Substitutions in a helical minibinder against chorismate mutase

A lone tryptophan marks one end of this site on bacterial chorismate mutase. The rest is largely helical surface, rich in leucine and isoleucine and bordered by arginines, along with a short loop. The binder has 78 residues and meets it with two helices.

Target sequence: MDIAEWRKQIDTLDQQLVALLNQRCRCALAIGELKQAQGLPIAEQEREERVLANIRAANRDCGGPIDDAALERIFNCIMAEMRRLQGTGS

Starting binder: SSERRVLIMVTIIIRALLNINISDIRDVLDEIKANEDDDDDGEDGAAVRRAKRRLRDELQNLETQLQQNQRQLRRLQS

The two are predicted to dock like this:
């Protein structure tokens, strides 16, 4: 497989990433509104810690090239943005 | 080989996003299901039922994407 073909596949995944991040934003806002309407807590420190633990375990199972620390940095950024959208970043 | 490594890395990030989004939706749907007030036929109840239906549809879509992602990871790592 040549470099151009690999890069085309990477571009396709980048488009999927953009779609998934926007979908996550829409879901986070919808979930926040539903939790507020039901009187449920919005900020979930324990859940975010579980997310990171699950990511580390899944990455070990995968055997891929990204290390745990790099993956955690990415997901911490994603979760911080979602907290800001939900108004829970304080 | 460098491009292959980047492709695998992005595919893993997508899997992690899919898993997190699925987990968040399942948790909310479970919490709302435990509240029987959602059986109320008022306007607020209808809005909650519409939101639940949209989240269930989104969940099915995400689960399909997860299966596709797992197939791609197997292909890239073989």
């Amino acid at each position: 497989m040549d470099i151009a073909e690999w890069r085309k596949q990477i571009d396709t995944l980048d488009q999927q990433l953009v779609a998934l991040l926007n979908q996550r934003c829409r879901c986070a806002l919808a979930i926040g509104e539903l939790k507020q309407a039901q009187g449920l807590p919005i900020a979930e420190q324990e859940r975010e810690e579980r997310v990171l633990a699950n990511i580390r375990a899944a990455n070990r199972d995968c055997g891929g090239p990204i290390d745990d620390a790099a993956l955690e940095r990415i997901f911490n950024c994603i979760m911080a943005e979602m907290r800001r959208l939900q108004g829970t970043g304080s | 080989s460098s491009e292959r490594r980047v492709l695998i890395m992005v595919t893993i990030i997508i899997r992690a996003l899919l898993n997190i989004n699925i987990s968040d939706i399942r948790d909310v749907l479970d919490e709302i299901k435990a509240n029987e007030d959602d059986d109320d036929d008022g306007e607020d109840g209808a809005a909650v039922r519409r939101a639940k239906r949209r989240l269930r549809d989104e969940l099915q879509n995400l689960e399909t994407q997860l299966q596709q992602n797992q197939r791609q990871l197997r292909r890239l790592q073989s």

All structures and effects on binding here are a prediction model's estimates, and none is measured. Each mutant is compared with the template, the best design so far, which is initially the starting binder. Substitutions always refer to the binder.

What does p.Met9Leu do in the first helix? It is predicted to be harmful. Leucine touches target Ile66 just as methionine does, while neighboring contacts shift, with binder Arg5 leaving target Pro65. The contacts give no clear cause, though the spot may prefer a flexible, unbranched chain.

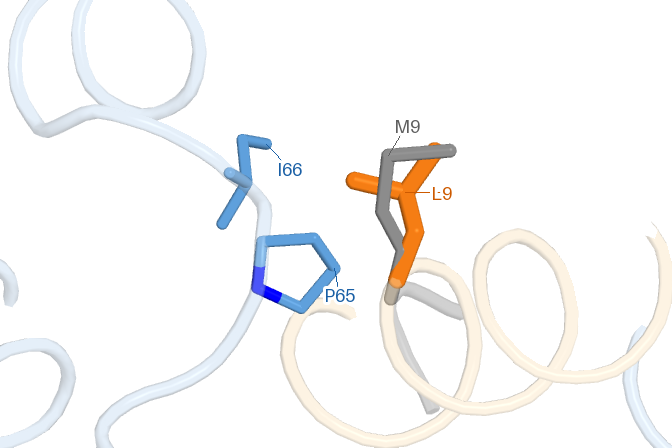
The p.Met9Leu site with target Pro65 and Ile66, showing the old side chain in gray, the new one in orange and target residues in blue. In every panel, a dashed line is a polar contact in that particular model; the text counts only contacts that most of the models share.

How does p.Leu17Ile fare, farther along that helix? This mutant is expected to hurt binding. Leucine lies against target Leu21, Phe75 and Ile78; isoleucine keeps the first two but trades Ile78 for Leu20. The side chains are equally large and similarly hydrophobic, so branching next to the backbone probably gives a poorer fit.

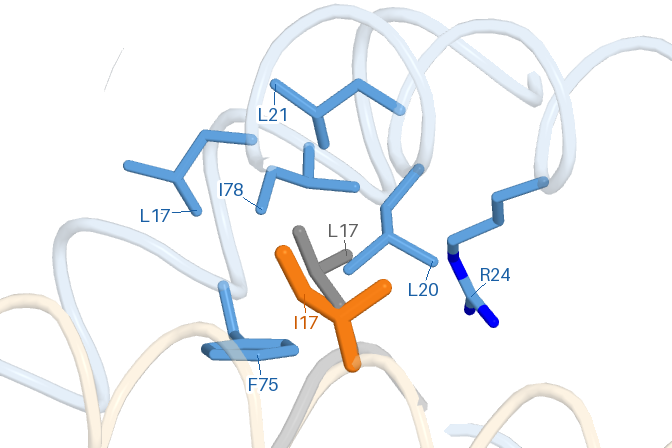
The p.Leu17Ile substitution among target Leu20, Leu21, Phe75 and Ile78.

What about the reverse exchange at a nearby position, p.Ile14Leu? The prediction is that it is harmful. Both residues meet target Leu13, Gln16, Leu17 and Leu20, so the immediate partners do not explain it. Elsewhere some contacts form and others lapse, including that of binder Ile25 with target Cys27.

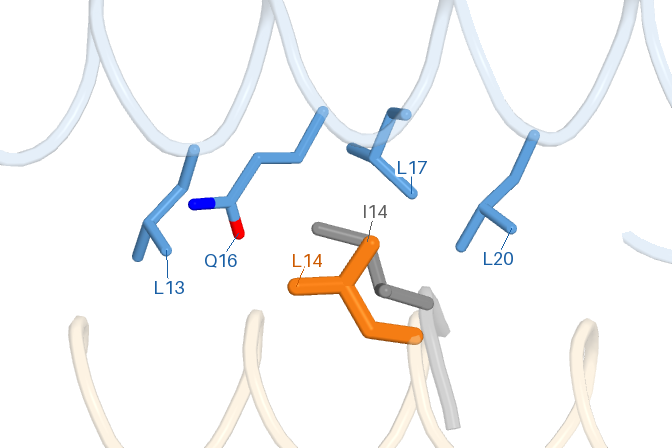
Target Leu13, Gln16, Leu17 and Leu20 around p.Ile14Leu.

What follows from p.Arg54Phe in the second helix? It is predicted to be helpful. Arginine has no lasting contact with the target, whereas phenylalanine settles against target Ala30. Alanine's small side chain leaves room for a ring, which plausibly buries extra nonpolar surface. Binder Gln65 also gains a hydrogen bond to target Gln16. This mutant becomes the template.

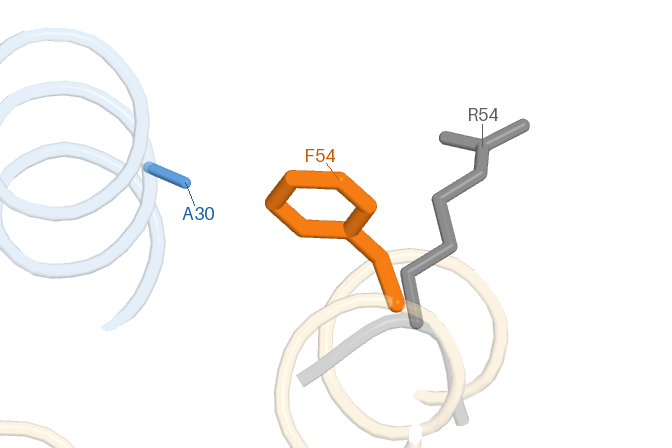
The p.Arg54Phe substitution beside target Ala30.

How does p.Phe54Asn compare with that new template? Asparagine is expected to hurt. The contact with target Ala30 disappears, and binder Leu55 parts from target Ile31. A short polar side chain seems unable to cover the surface that the ring reaches, so Phe54 stays.

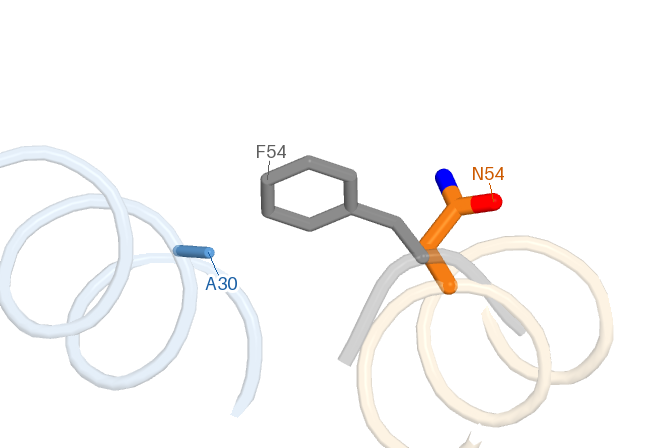
Target Ala30 and the p.Phe54Asn substitution.

What happens when p.Val28Glu places a charge in the first helix? The charge is predicted to be harmful. Valine rests on target Ile31 and Lys35. Glutamate still meets Ile31 and forms salt bridges with target Lys35 and Arg47, but the binder loses its contacts with target Gln16. The bridges may not repay the cost of stripping water from a carboxylate beside isoleucine.

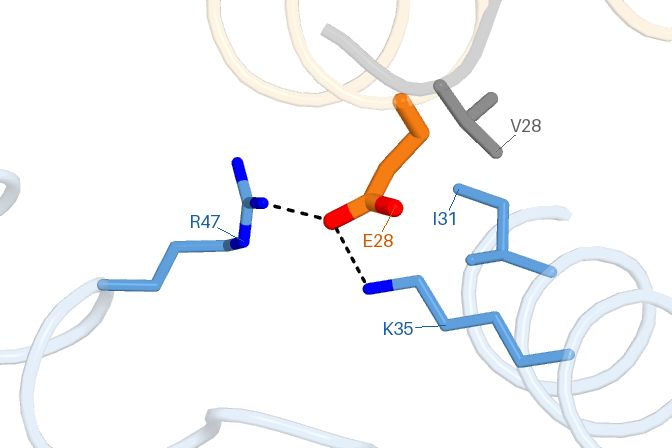
The p.Val28Glu site with target Ile31, Lys35 and Arg47.

And an acidic residue earlier in the helix, p.Met9Asp? It is expected to hurt greatly. In this template methionine leans on target Pro65 and Ile66, which aspartate only grazes, and binder Ile13 loses Ile66 as well. Aspartate is probably too short and too polar for this hydrophobic stretch of loop.

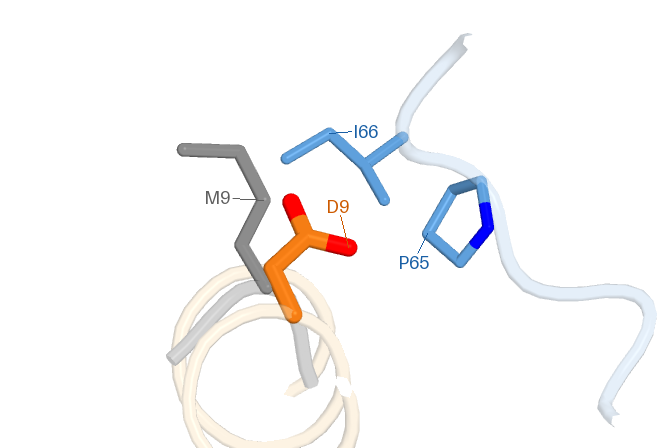
The p.Met9Asp substitution facing target Pro65 and Ile66.

Does p.Thr11Arg change anything? It is predicted to be harmless, with no real gain. Threonine just brushes target Leu13, and arginine makes fuller contact with it. The position presumably lies at the rim, where a long charged chain can keep its tip in water. The template retains threonine.

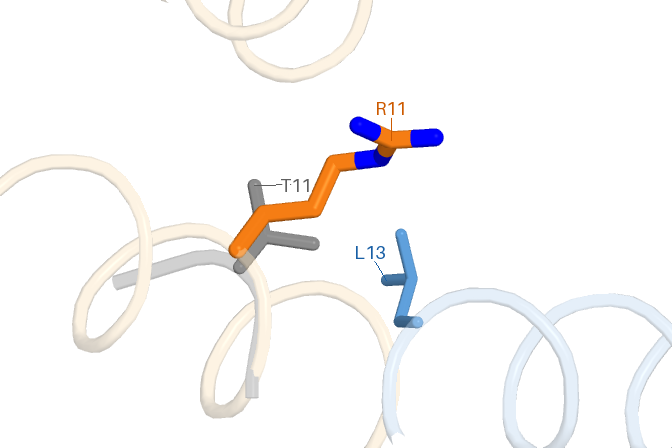
Target Leu13 next to p.Thr11Arg.

What is the effect of p.Leu18Trp in the middle of the first helix? Tryptophan is predicted to be very harmful. It has the same partner as leucine, target Leu20. Meanwhile binder Ile13 shifts from target Ile66 to Phe75, and binder Gln65 loses its hydrogen bond to target Gln16. The bulky indole may disturb how the helices sit without earning a new partner.

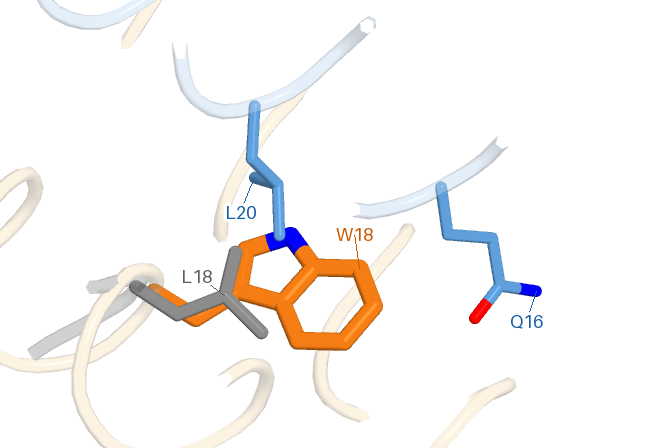
The p.Leu18Trp site with target Gln16 and Leu20.

Where does p.Ala51Phe in the second helix leave the design? This substitution is expected to hurt. Alanine touches target Leu34, and phenylalanine reaches target Ala30 too. However, binder Phe54 loses Ala30 and binder Val48 loses Leu34. The new ring appears to compete for surface that its neighbors already cover.

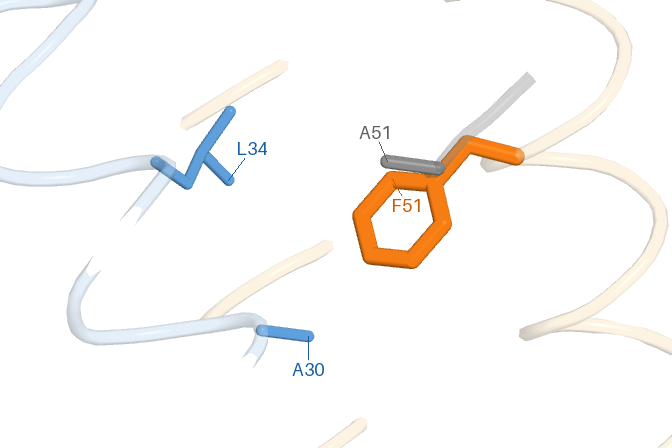
The p.Ala51Phe substitution against target Ala30 and Leu34.

How is p.Ile20Arg received in the first helix? A harmful effect is predicted. Isoleucine contacts target Val51, Ile55 and Phe75. Arginine keeps only Val51 and brings its positive charge close to target Arg24 and Arg47, so repulsion is a likely cause.

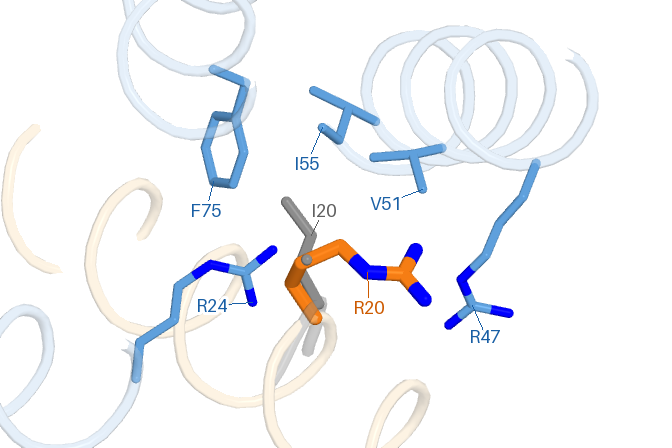
Target Arg24, Arg47, Val51, Ile55 and Phe75 around p.Ile20Arg.

What comes of p.Ile12Glu, two turns earlier? Glutamate is expected to hurt. Isoleucine fits against target Cys62, Gly64 and Ile66. Glutamate keeps the first two and hydrogen bonds to the Gly64 backbone, but gives up Ile66. That bond apparently does not make up for replacing a hydrophobic contact with a charge.

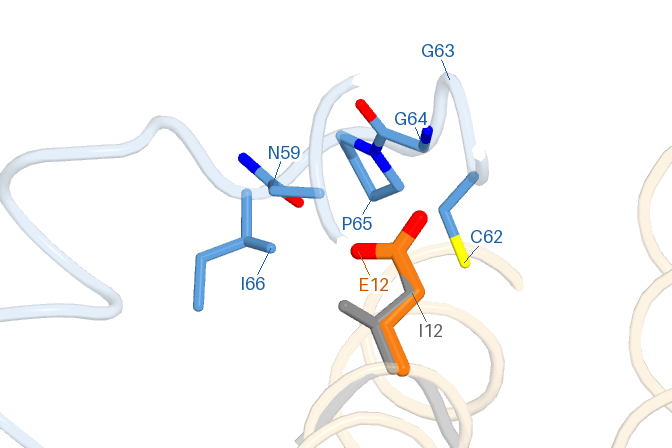
The p.Ile12Glu site with target Cys62, Gly64 and Ile66.

What does shortening a side chain with p.Ile20Ala do? It is predicted to be helpful. Alanine gives up isoleucine's packing with target Val51, Ile55 and Phe75, and only skims Arg24, Val51 and Phe75, so contacts alone do not explain the gain. The space may be tight for isoleucine and arginine alike, and alanine also favors helix formation. The mutant is now the template, carrying Ala20 and Phe54.

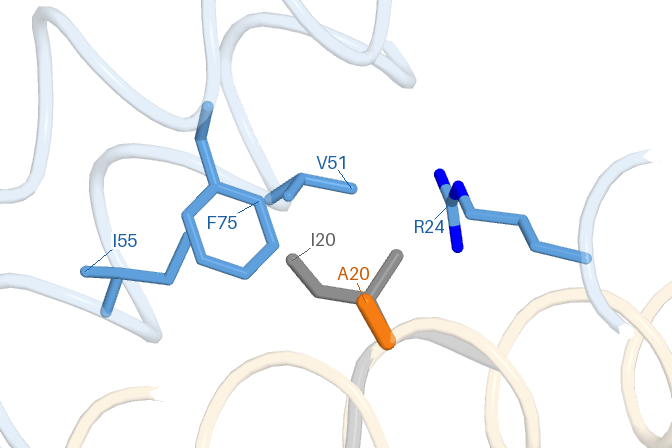
The p.Ile20Ala substitution near target Arg24, Val51, Ile55 and Phe75.

Does p.Glu3Asp matter, near the binder's amino terminus? The shorter acid is predicted to be harmless, leaving things about level. Glutamate touches target Ile3 and Trp6. Aspartate keeps Trp6, lets go of Ile3 and forms a salt bridge with target Arg7. The loss and gain may cancel, and Glu3 remains.

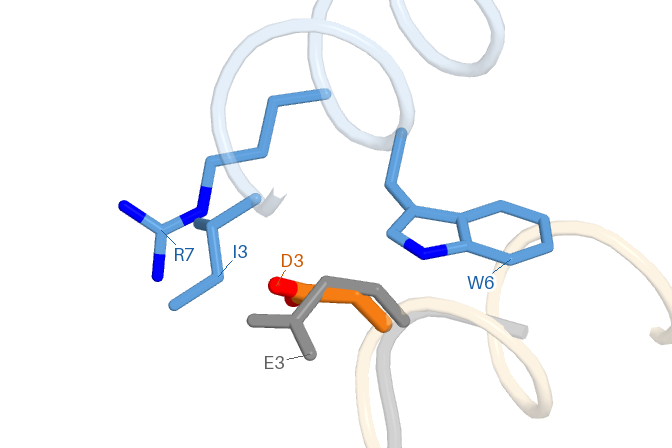
Target Ile3, Trp6 and Arg7 beside p.Glu3Asp.

How does an aliphatic side chain do in p.Phe54Leu? It is expected to hurt. In the current template the ring spans target Arg26, Cys27 and Ala30, while leucine holds no steady contact. Binder Lys52 and Leu55 lose contacts too. Taken with arginine and asparagine, this suggests that the position needs a broad, flat surface and that hydrophobicity alone is insufficient.

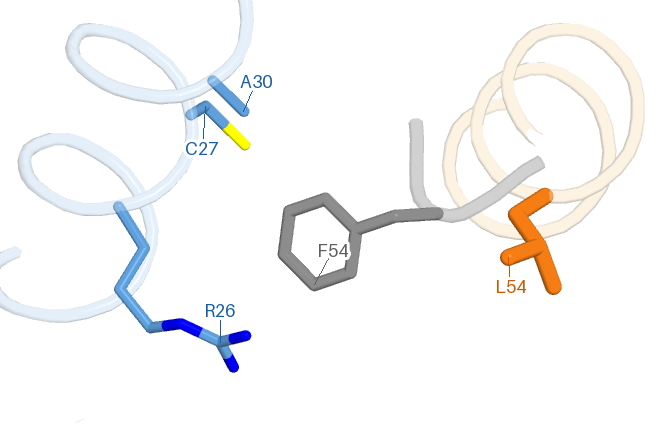
The p.Phe54Leu site with target Arg26, Cys27 and Ala30.

What does p.Leu17His bring to the first helix? Histidine is predicted to be harmful. It keeps leucine's present partners, target Leu20, Leu21 and Phe75, adds Arg24, and hydrogen bonds to the Leu20 backbone. A polar ring is probably ill suited to this oily patch. Since isoleucine also falls short, both shape and hydrophobicity seem to count.

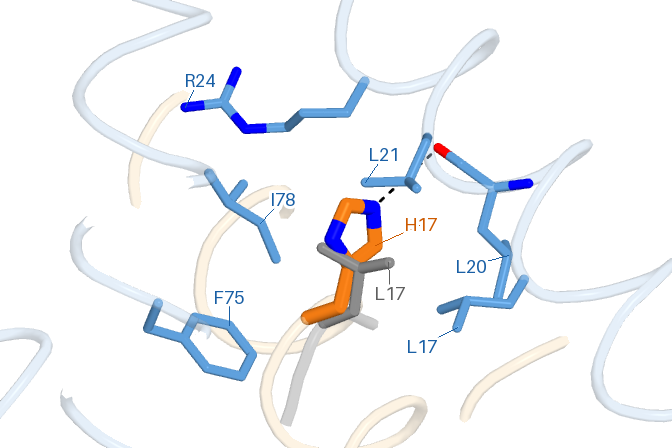
The p.Leu17His substitution among target Leu20, Leu21, Arg24 and Phe75.

What is the verdict on p.Met9Tyr? It is expected to hurt badly. Tyrosine touches target Pro65 and Ile66 just as methionine does, so the contacts leave the drop unexplained. With leucine, aspartate and tyrosine all behind methionine, the likeliest reading is that this loop suits a slender, adaptable, nonpolar chain.

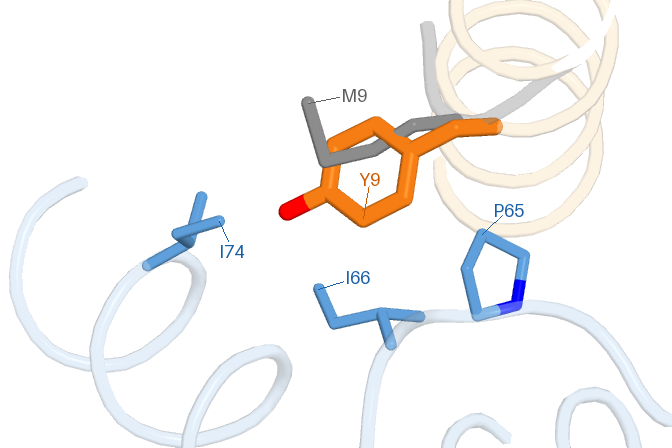
Target Pro65, Ile66 and Ile74 around p.Met9Tyr.

How does an amide fare in p.Val28Gln? Glutamine is predicted to be harmless, though no improvement. Valine here meets target Ile31, Leu34 and Lys35. Glutamine trades Leu34 for Arg47 and hydrogen bonds to Lys35. Its shape resembles glutamate's, which points to charge as the earlier difficulty, although the templates differ. Val28 is kept.

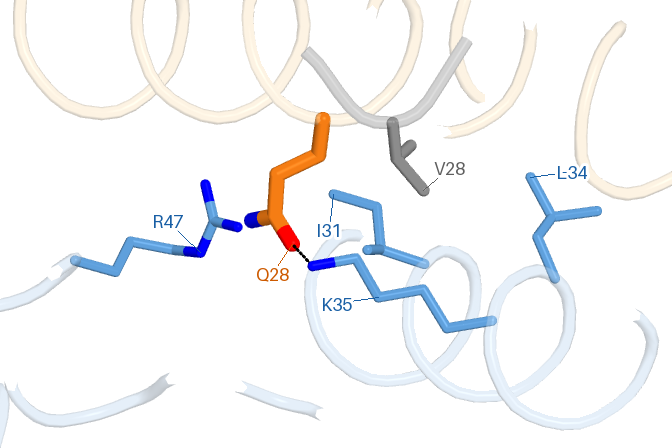
The p.Val28Gln site with target Ile31, Leu34, Lys35 and Arg47.

What does p.Leu62Phe do in the second helix? This substitution is expected to help. Leucine touches only target Gln23, whereas phenylalanine extends to Leu20 and Cys27 as well. Binder Glu58 loses its hydrogen bond to Gln23 and binder Ile25 leaves Cys27, but the ring's wider coverage apparently outweighs both. The mutant becomes the template.

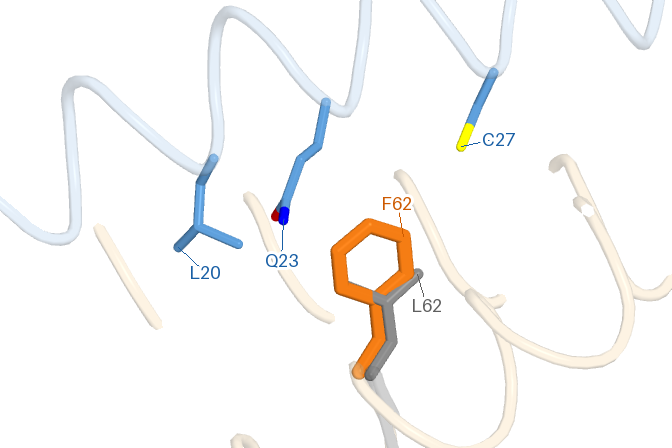
The p.Leu62Phe substitution against target Leu20, Gln23 and Cys27.

The best design overall is therefore p.Ile20Ala/p.Arg54Phe/p.Leu62Phe. It is predicted to bind far better than the starting binder, and its interface is modelled with confidence.

Final binder: SSERRVLIMVTIIIRALLNANISDIRDVLDEIKANEDDDDDGEDGAAVRRAKRFLRDELQNFETQLQQNQRQLRRLQS

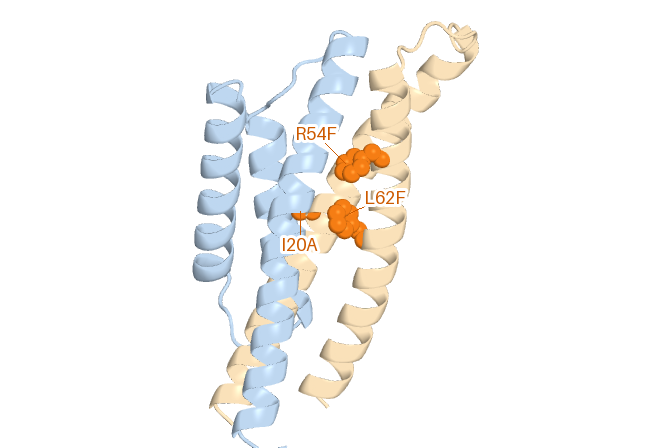
The whole final complex, with the target in pale blue, the binder in pale orange and the side chains that differ from the start as orange spheres.

The predictions favor a binder whose first helix lays closely fitted hydrophobic side chains along the target. Binder Met9 and Ile12 cover the loop around target Ile66, while binder Ile14, Leu17 and Leu18 meet the target's leucines and Phe75. Each is preferred to every replacement tried. Position 20 does best with a small alanine. In the modelled complex, binder Leu7 also lies on target Trp6, and binder Asn21 and Asp24 make polar contacts with target Arg24, though none of these is varied.

On the second helix, the predictions favor phenylalanine at positions 54 and 62, covering the target helix from Leu20 to Ala30, and alanine over a competing ring at 51. There is some latitude for aspartate at binder position 3, arginine at 11 and glutamine at 28. They disfavor acids at 9, 12 and 28, a positive charge at 20 beside the target's arginines, bulky rings at 9 and 18, histidine at 17, and even leucine and isoleucine exchanges at 14 and 17. Fit appears to matter more on this target than an added hydrogen bond or salt bridge.